# Refining a nanobody against a minimal CRISPR polymerase domain

The starting design is a nanobody that sits against a helix and a neighbouring strand of its target, a minimal CRISPR polymerase domain-containing protein from Streptosporangiaceae. Structures and binding effects alike are computed here, not measured.

Target, possibly one domain of the protein: MAQLSHSAQVIYAYFDGDDVGPQLELRLLDNEIEEARTYSLSVSKALNRVREMLEAAGVSDVIACGGDDLIVSWPRGSISLKTINEIAADFHRLSGRTMSVGIGRSPREAAENLHRAKLMGKNQVVLPVEAAE

Starting nanobody, numbered sequentially: QVQLQESGGGLVQAGGSLRLSCAASGSTFRIAAMGWYRQAPGKLRELVAAISNDGDTIYADSVKGRFTISRDNAKNTVYLQMNSLKAEDTAVYYCNAIARINRIGINYWGQGTQVTVSS

The two are predicted to dock like this:
């Protein structure tokens, strides 16, 4: 009786821009409308870049794409930690904000790991086990 | 490699209390957060409580006000004080630790300790 299936496992990832909403709010509270507009466009560009890089790297499904977050899945092994870090670096370069990323073997586990990344000070990737592919 | 050793589980009557402990050991490393998850038969493992090395905490809604997480950073040990226990708290409780290397958090898990709450 098999304990584990060797069928291709799906990896889920939540990419979430750090403090994107609060940074827009600060500009609006200071009546900096043009700066708010420019910032908002930069975040949109950055998120589009993230999606493009994920699609090029082998994402199999884009489950949700919000204004500053992206929930995706891919076959285990298709996307490396190096690629995930490069994606976060490009988001930072384009938007000025860091990203937190939760990785899981289910959407629930990915969300839990995103919350852990936020607990630990943001700007990091949290994996479900010692190593995830 | 991090090793986690849980203790303090057991059988307790509803309304009672237990205190779980978990010590992290192994190679030299920096633990960024520790916490507790639980899994009842046929259910998914779920967060109970977690605490960062800076003292920030999160709790599942179902345990807020009854459970308290704390830690001793000098011993790399986390504690879960579980008060006002209910039958629904029956589960295997797993210690979790996250070691951080640069921007990468890596989860480590203990083998689990059984908590059984009888009516």
């Amino acid at each position: 009786m098999a304990q584990l299936s060797h069928s291709a496992q799906v990896i889920y990832a939540y990419f979430d821009g750090d403090d994107v909403g609060p940074q827009l709010e600060l500009r609006l509270l200071d009546n900096e409308i043009e700066e708010a507009r420019t910032y908002s466009l930069s975040v949109s560009k950055a998120l589009n870049r993230v999606r493009e890089m994920l699609e090029a790297a082998g994402v199999s499904d884009v489950i949700a794409c919000g204004g500053d977050d992206l929930i995706v899945s891919w076959p285990r092994g298709s996307i490396s930690l190096k690629t995930i870090n490069e994606i976060a670096a490009d988001f930072h370069r384009l938007s000025g904000r860091t990203m937190s990323v939760g990785i899981g073997r289910s959407p629930r586990e990915a969300a839990e790991n995103l919350h852990r990344a936020k607990l630990m000070g943001k700007n990091q990737v949290v994996l479900p086990v010692e190593a995830a592919e | 490699q991090v090793q986690l050793q849980e203790s303090g589980g057991g059988l307790v009557q509803a309304g009672g209390s237990l205190r779980l402990s978990c010590a992290a050991s192994g190679s030299t490393f920096r633990i960024a957060a520790m916490g507790w998850y639980r899994q009842a038969p046929g259910k998914l493992r779920e967060l109970v409580a977690a605490i960062s090395n800076d003292g920030d905490t999160i709790y599942a809604d179902s345990v807020k006000g009854r459970f308290t997480i704390s830690r001793d950073n000098a011993k790399n040990t986390v504690y879960l004080q579980m008060n006002s226990l209910k039958a629904e708290d029956t589960a295997v409780y797993y210690c979790n630790a996250i070691a951080r290397i640069n921007r990468i958090g890596i989860n480590y898990w203990g083998q689990g300790t059984q908590v059984t709450v009888s009516s």

The target helix presents Arg116, Leu119 and Met120. The binder's Ala32 and Ala33 lie against Met120, Ser52 and Ile58 against Leu119, and Tyr37, Ile98 and Trp109 against Arg116. CDR3 runs along the target strand, pairing its backbone with the target's Val125 and Leu127.

Each step modifies the incumbent, the best design so far, and is judged against it.

## The binder's loops along the target helix

Step 1. Computed for N96E+N107I+Y108F: essentially unaltered binding. In CDR3, Glu96 forms a salt bridge with target Arg116, which Asn96 only grazed. Ile107 gives up the hydrogen bonds of Asn107 to the target's Asn113, Arg116 and Leu127, and instead packs against Arg116, Val126 and Val129. Position 108 makes no lasting contact either way. Gains and losses may cancel, and the starting design stays.

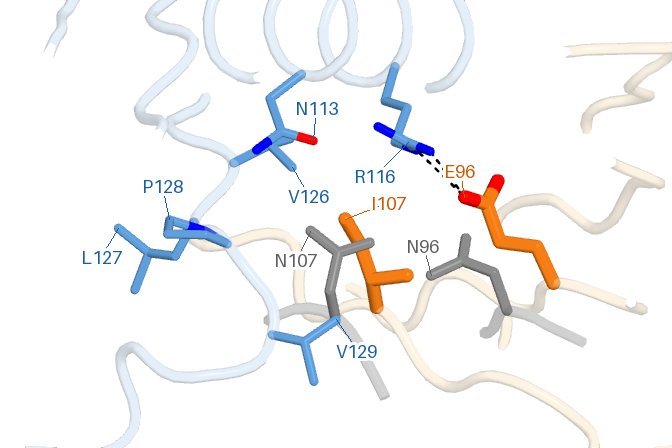
N107I and N96E near target Asn113, Arg116 and Val129, with old side chains gray, new ones orange and target residues blue. In every panel, a dashed line is a polar contact in that particular model; the discussion ignores those that don't recur across predictions.

Step 2. Predicted affinity following D56F+Y108N falls sharply. The model cannot place the variant reliably. Asp56 in CDR2 only brushed target Leu119 and Tyr108 had no steady partner, so the contacts do not explain the loss.

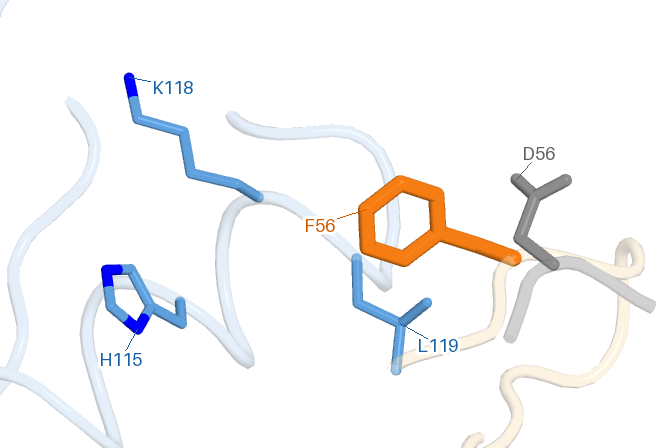
D56F, overlaid on the earlier pose, near target His115, Lys118 and Leu119.

Step 3. There is reason to expect that T57F weakens binding. Thr57 in CDR2 lies at the fringe of target Leu119, and with phenylalanine the pose becomes uncertain. So slight a contact offers no clear cause.

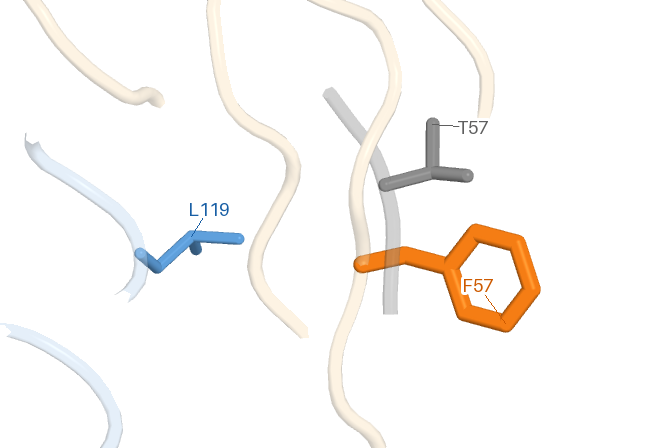
T57F near target Leu119.

Step 4. Binding-wise, the I98P+I106F+Y108W variant is predicted to be severely impaired. No dependable pose emerges. Ile98 spanned the target's Arg116 and Met120, while the other two positions had no stable contact. Proline could remove that packing and distort CDR3, though it is not tested alone.

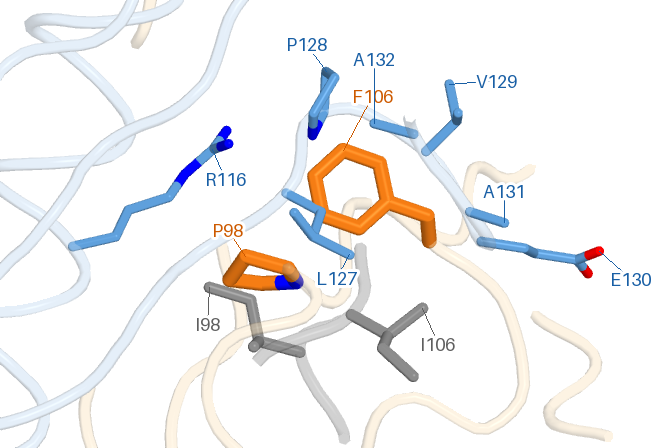
I106F and I98P, overlaid on the earlier pose, with target Arg116, Leu127 and Pro128.

Step 5. The modelled effect of N96S on binding is a reduction. Asn96 scarcely reached target Arg116, yet the serine variant has no trustworthy pose. The position may help support CDR3, which target contacts would not reveal.

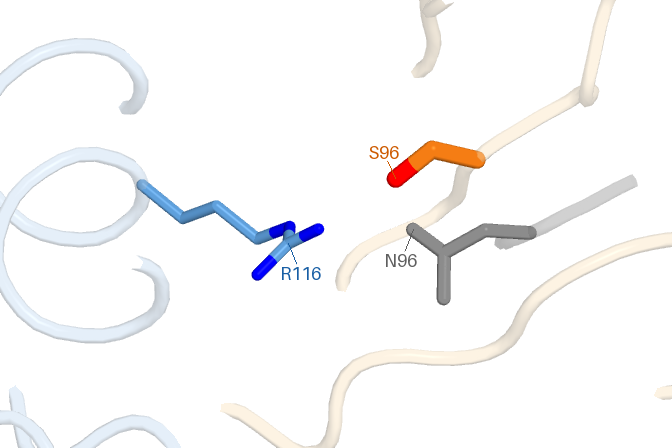
N96S near target Arg116.

## CDR3 and CDR2 around the strand and helix

Step 6. Computed for N107Q: tighter binding. Gln107 keeps the hydrogen bonds to the target's Asn113, Arg116 and Leu127 backbone, and adds packing against Arg116 and Val129. Its extra methylene plausibly supplies nonpolar contact without sacrificing the amide. Elsewhere, the binder's Leu47 and Ala50 gain packing on the helix, while Ala32 and Tyr37 lose contacts. This variant becomes the incumbent.

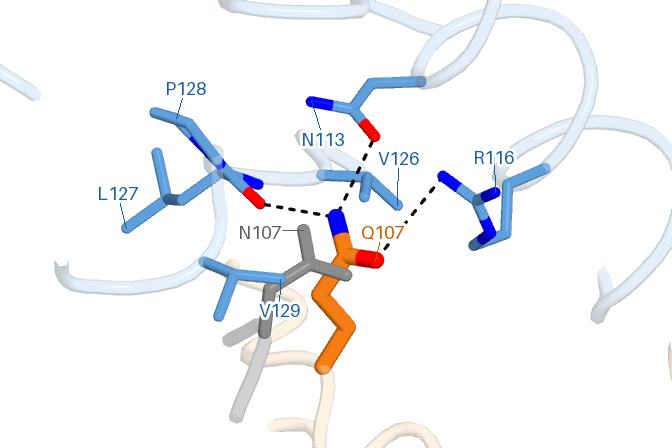
N107Q among target Asn113, Arg116, Leu127 and Val129.

Step 7. Affinity following S52N is predicted to drop steeply. Ser52 has no persistent target contact in the incumbent, and the asparagine variant cannot be placed with confidence. The contacts leave this unexplained.

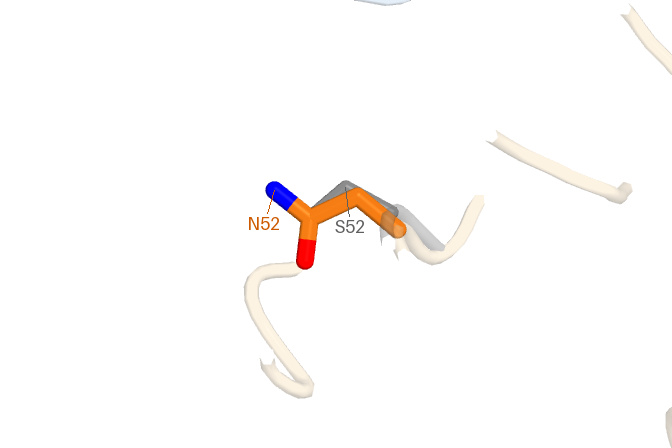
S52N, overlaid on the earlier pose, with no target residue close enough to draw.

Step 8. There is reason to expect that I98E+R103N+G105N makes binding much weaker. The pose is unresolved. Ile98 packed against the helix, Arg103 hydrogen-bonded to the target's Asn85 and Asn123, and Gly105 paired with the strand. A charge on a packing site, a shorter reach or a crowded backbone could each be responsible.

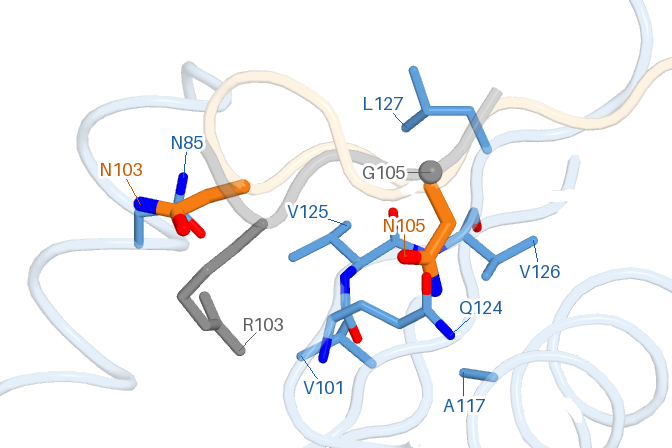
R103N and G105N, overlaid on the earlier pose, with target Asn85 and Gln124 through Leu127.

Step 9. Binding-wise, the A50L variant is modelled as impaired. Ala50 in CDR2 packed against target Met120, and leucine reaches Leu119 too. However, the binder's Ile106 loses its packing on target Leu127, and Gln107 trades packing on Arg116 for Val126. The extra bulk may shift the binder, so a local gain need not help overall.

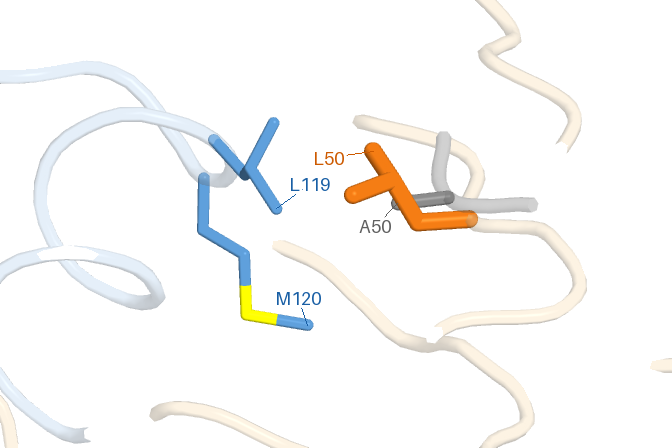
A50L beside target Leu119 and Met120.

Step 10. The predicted effect of R100E+G105V on binding is a large reduction. No credible pose remains. Arg100 in CDR3 bonded to the backbone of target Lys122 and packed against Gln124. Glutamate cannot donate that hydrogen bond, and branched valine may obstruct the strand pairing at Gly105.

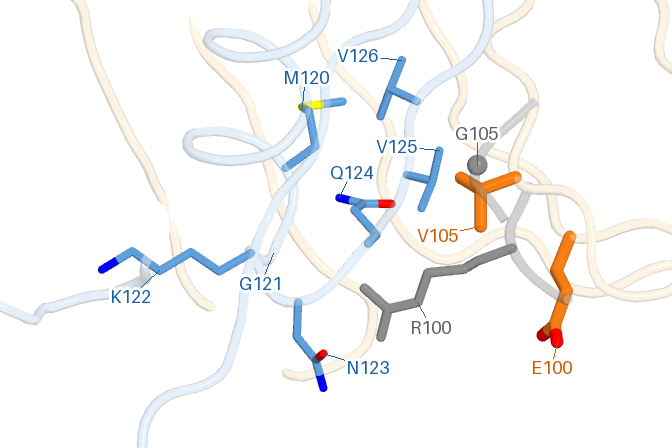
G105V and R100E, overlaid on the earlier pose, along target Met120 through Val126.

Step 11. Computed for S52N+I58Y+R100S: much tighter binding. Asn52 hydrogen-bonds to the backbone of target Leu119 and packs against Met120. Tyr58 covers target His115 as well as the Leu119 that isoleucine reached, as suits a broad aromatic ring. Ser100 replaces arginine's contacts with a hydrogen bond to target Gln124, and the binder's Tyr37 regains Arg116.

All three substitutions are carried forward, and none can take sole credit. S52N alone fared very badly, so its value appears to depend on the accompanying changes.

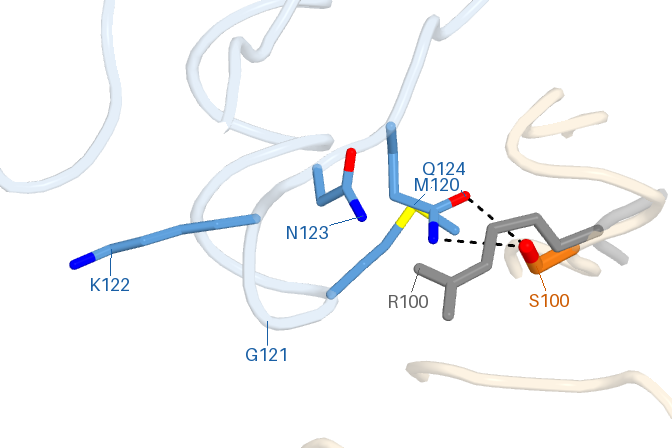
R100S beside target Met120 through Gln124.

## The Met120 patch and the strand edge

Step 12. Predicted affinity following N52M+S100E+G105D decreases greatly. The model finds no convincing pose. Methionine cannot reproduce the hydrogen bond from Asn52 to target Leu119, glutamate may be too long to replace Ser100 at target Gln124, and aspartate puts a charge where Gly105 meets the strand. Their effects cannot be separated.

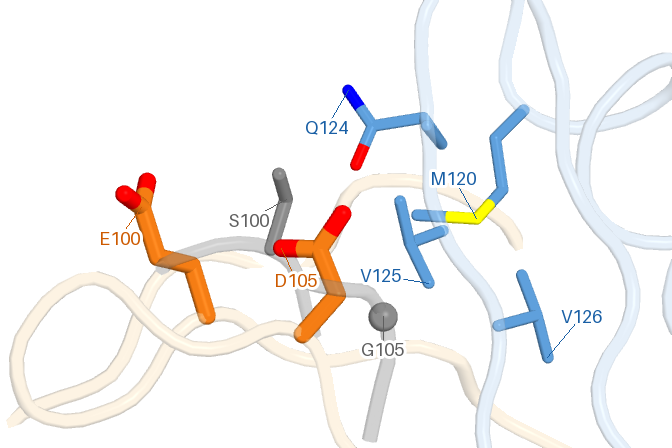
G105D and S100E, overlaid on the earlier pose, near target Gln124, Val125 and Val126.

Step 13. There is reason to expect that A32R+A33L strengthens binding. In CDR1, Ala32 hardly reached target Met120, whereas Arg32 packs against it and hydrogen-bonds to its backbone. Leu33 extends alanine's contact with Met120 to target Leu119, although the binder's Ala50 loses its packing there. The longer side chains probably cover this nonpolar patch more fully. Both join the incumbent.

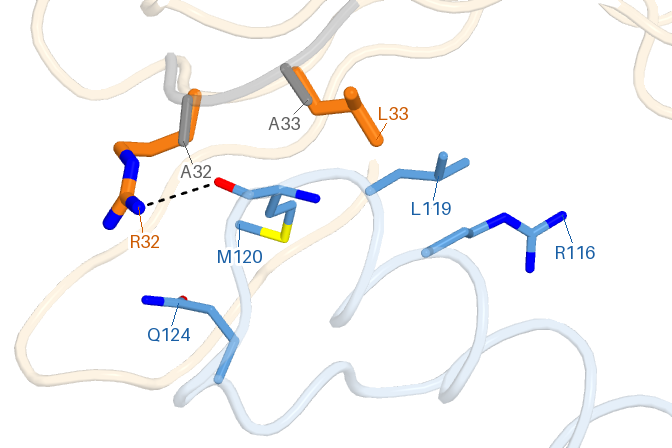
A33L and A32R near target Leu119 and Met120.

Step 14. Binding-wise, the Y58R+R103T+G105E variant is expected to be heavily impaired. Its placement is uncertain. It removes the Tyr58 ring from the target's His115 and Leu119, shortens the Arg103 side chain that reached Asn85 and Asn123, and replaces Gly105. Every variant lacking this glycine fares very poorly, but each also carries other substitutions.

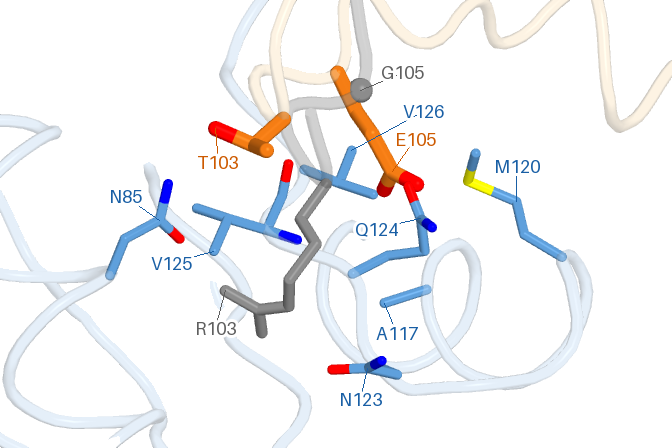
R103T and G105E, overlaid on the earlier pose, with target Asn85, Asn123 and Val125.

Step 15. The computed effect of L33I+Q107N on binding is a reduction. Ile33 touches the same target residues as leucine. Asn107 still bonds to the target's Asn113 and Leu127, but loses the hydrogen bond to Arg116 and the packing on Arg116, Val126 and Val129. Together with step 6, this suggests that glutamine's length matters.

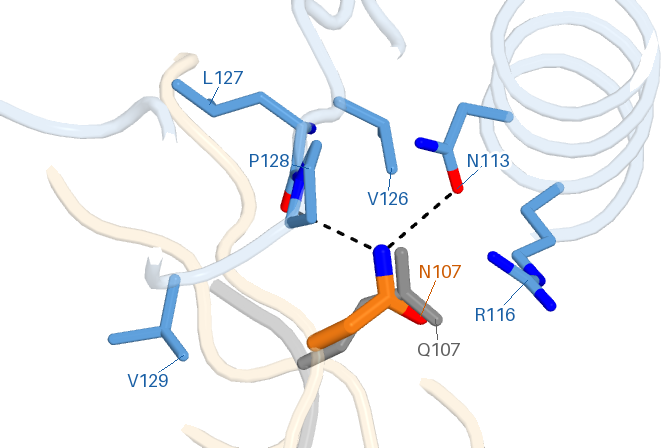
Q107N among target Asn113, Arg116, Val126 and Val129.

Step 16. Computed for N52I+Q107Y: far weaker binding. Ile52 loses the hydrogen bond to target Leu119 and only skims it. Tyr107 packs against the target's Arg116 and Pro128 and bonds backbone to backbone with Leu127, but loses glutamine's side-chain hydrogen bonds. The binder's Ile104 also leaves target Leu81. Nonpolar bulk seems a poor exchange for these two amides.

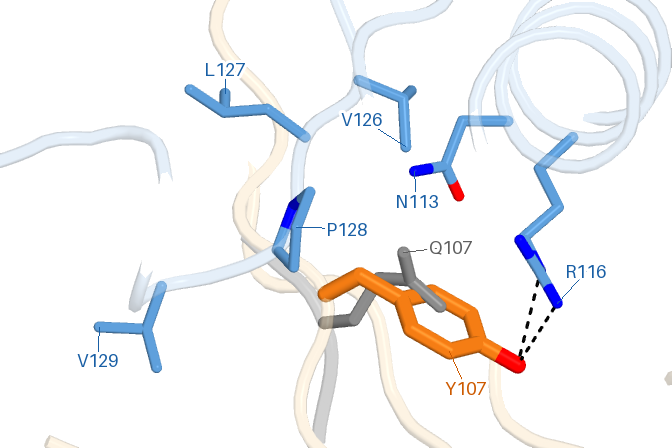
Q107Y near target Asn113, Arg116, Leu127 and Pro128.

Step 17. Affinity following A50Y+R103E+I104P is predicted to decline markedly. No reliable pose results. Tyrosine may crowd the edge of target Leu119, and glutamate reverses the charge of Arg103. Proline replaces Ile104, which packed against the target's Leu81, Val125 and Leu127, and may also bend the paired segment.

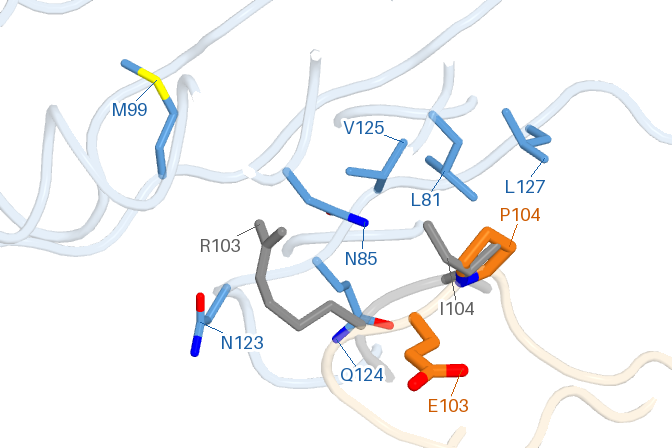
R103E and I104P, overlaid on the earlier pose, with target Leu81, Asn85, Val125 and Leu127.

## The whole interface

The best design comes from step 13 and carries A32R+A33L+S52N+I58Y+R100S+N107Q. It is predicted to bind far better than the start, with a confidently modelled interface.

Final sequence: QVQLQESGGGLVQAGGSLRLSCAASGSTFRIRLMGWYRQAPGKLRELVAAINNDGDTYYADSVKGRFTISRDNAKNTVYLQMNSLKAEDTAVYYCNAIASINRIGIQYWGQGTQVTVSS

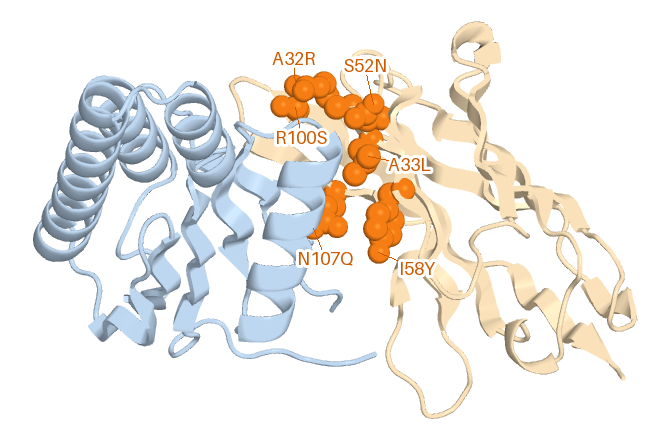
The final complex, with the target pale blue, the binder pale orange and side chains that differ from the start as orange spheres.

Along the target strand, the predictions favor keeping the binder's Arg103, Ile104 and Gly105: a long hydrogen-bond donor for the target's Asn85 and Asn123, a hydrophobe for Leu81, Val125 and Leu127, and an unobstructed backbone. These positions were only varied in combinations. Binder position 107 does best with glutamine, which joins hydrogen bonds to target Asn113 and Arg116 with nonpolar packing.

On the target helix, the predictions favor covering His115, Leu119 and Met120 with the binder's Leu33, Tyr58 and Ile98, while Arg32 and Asn52 donate hydrogen bonds to the backbone. Asn52 is favored only alongside Tyr58 and the small, polar Ser100, which meets target Gln124.

They disfavor bulk at binder position 50, phenylalanine at 57 and serine at 96, along with combinations that put proline into CDR3, place acidic residues at 98, 100 or 103, or give position 105 a side chain.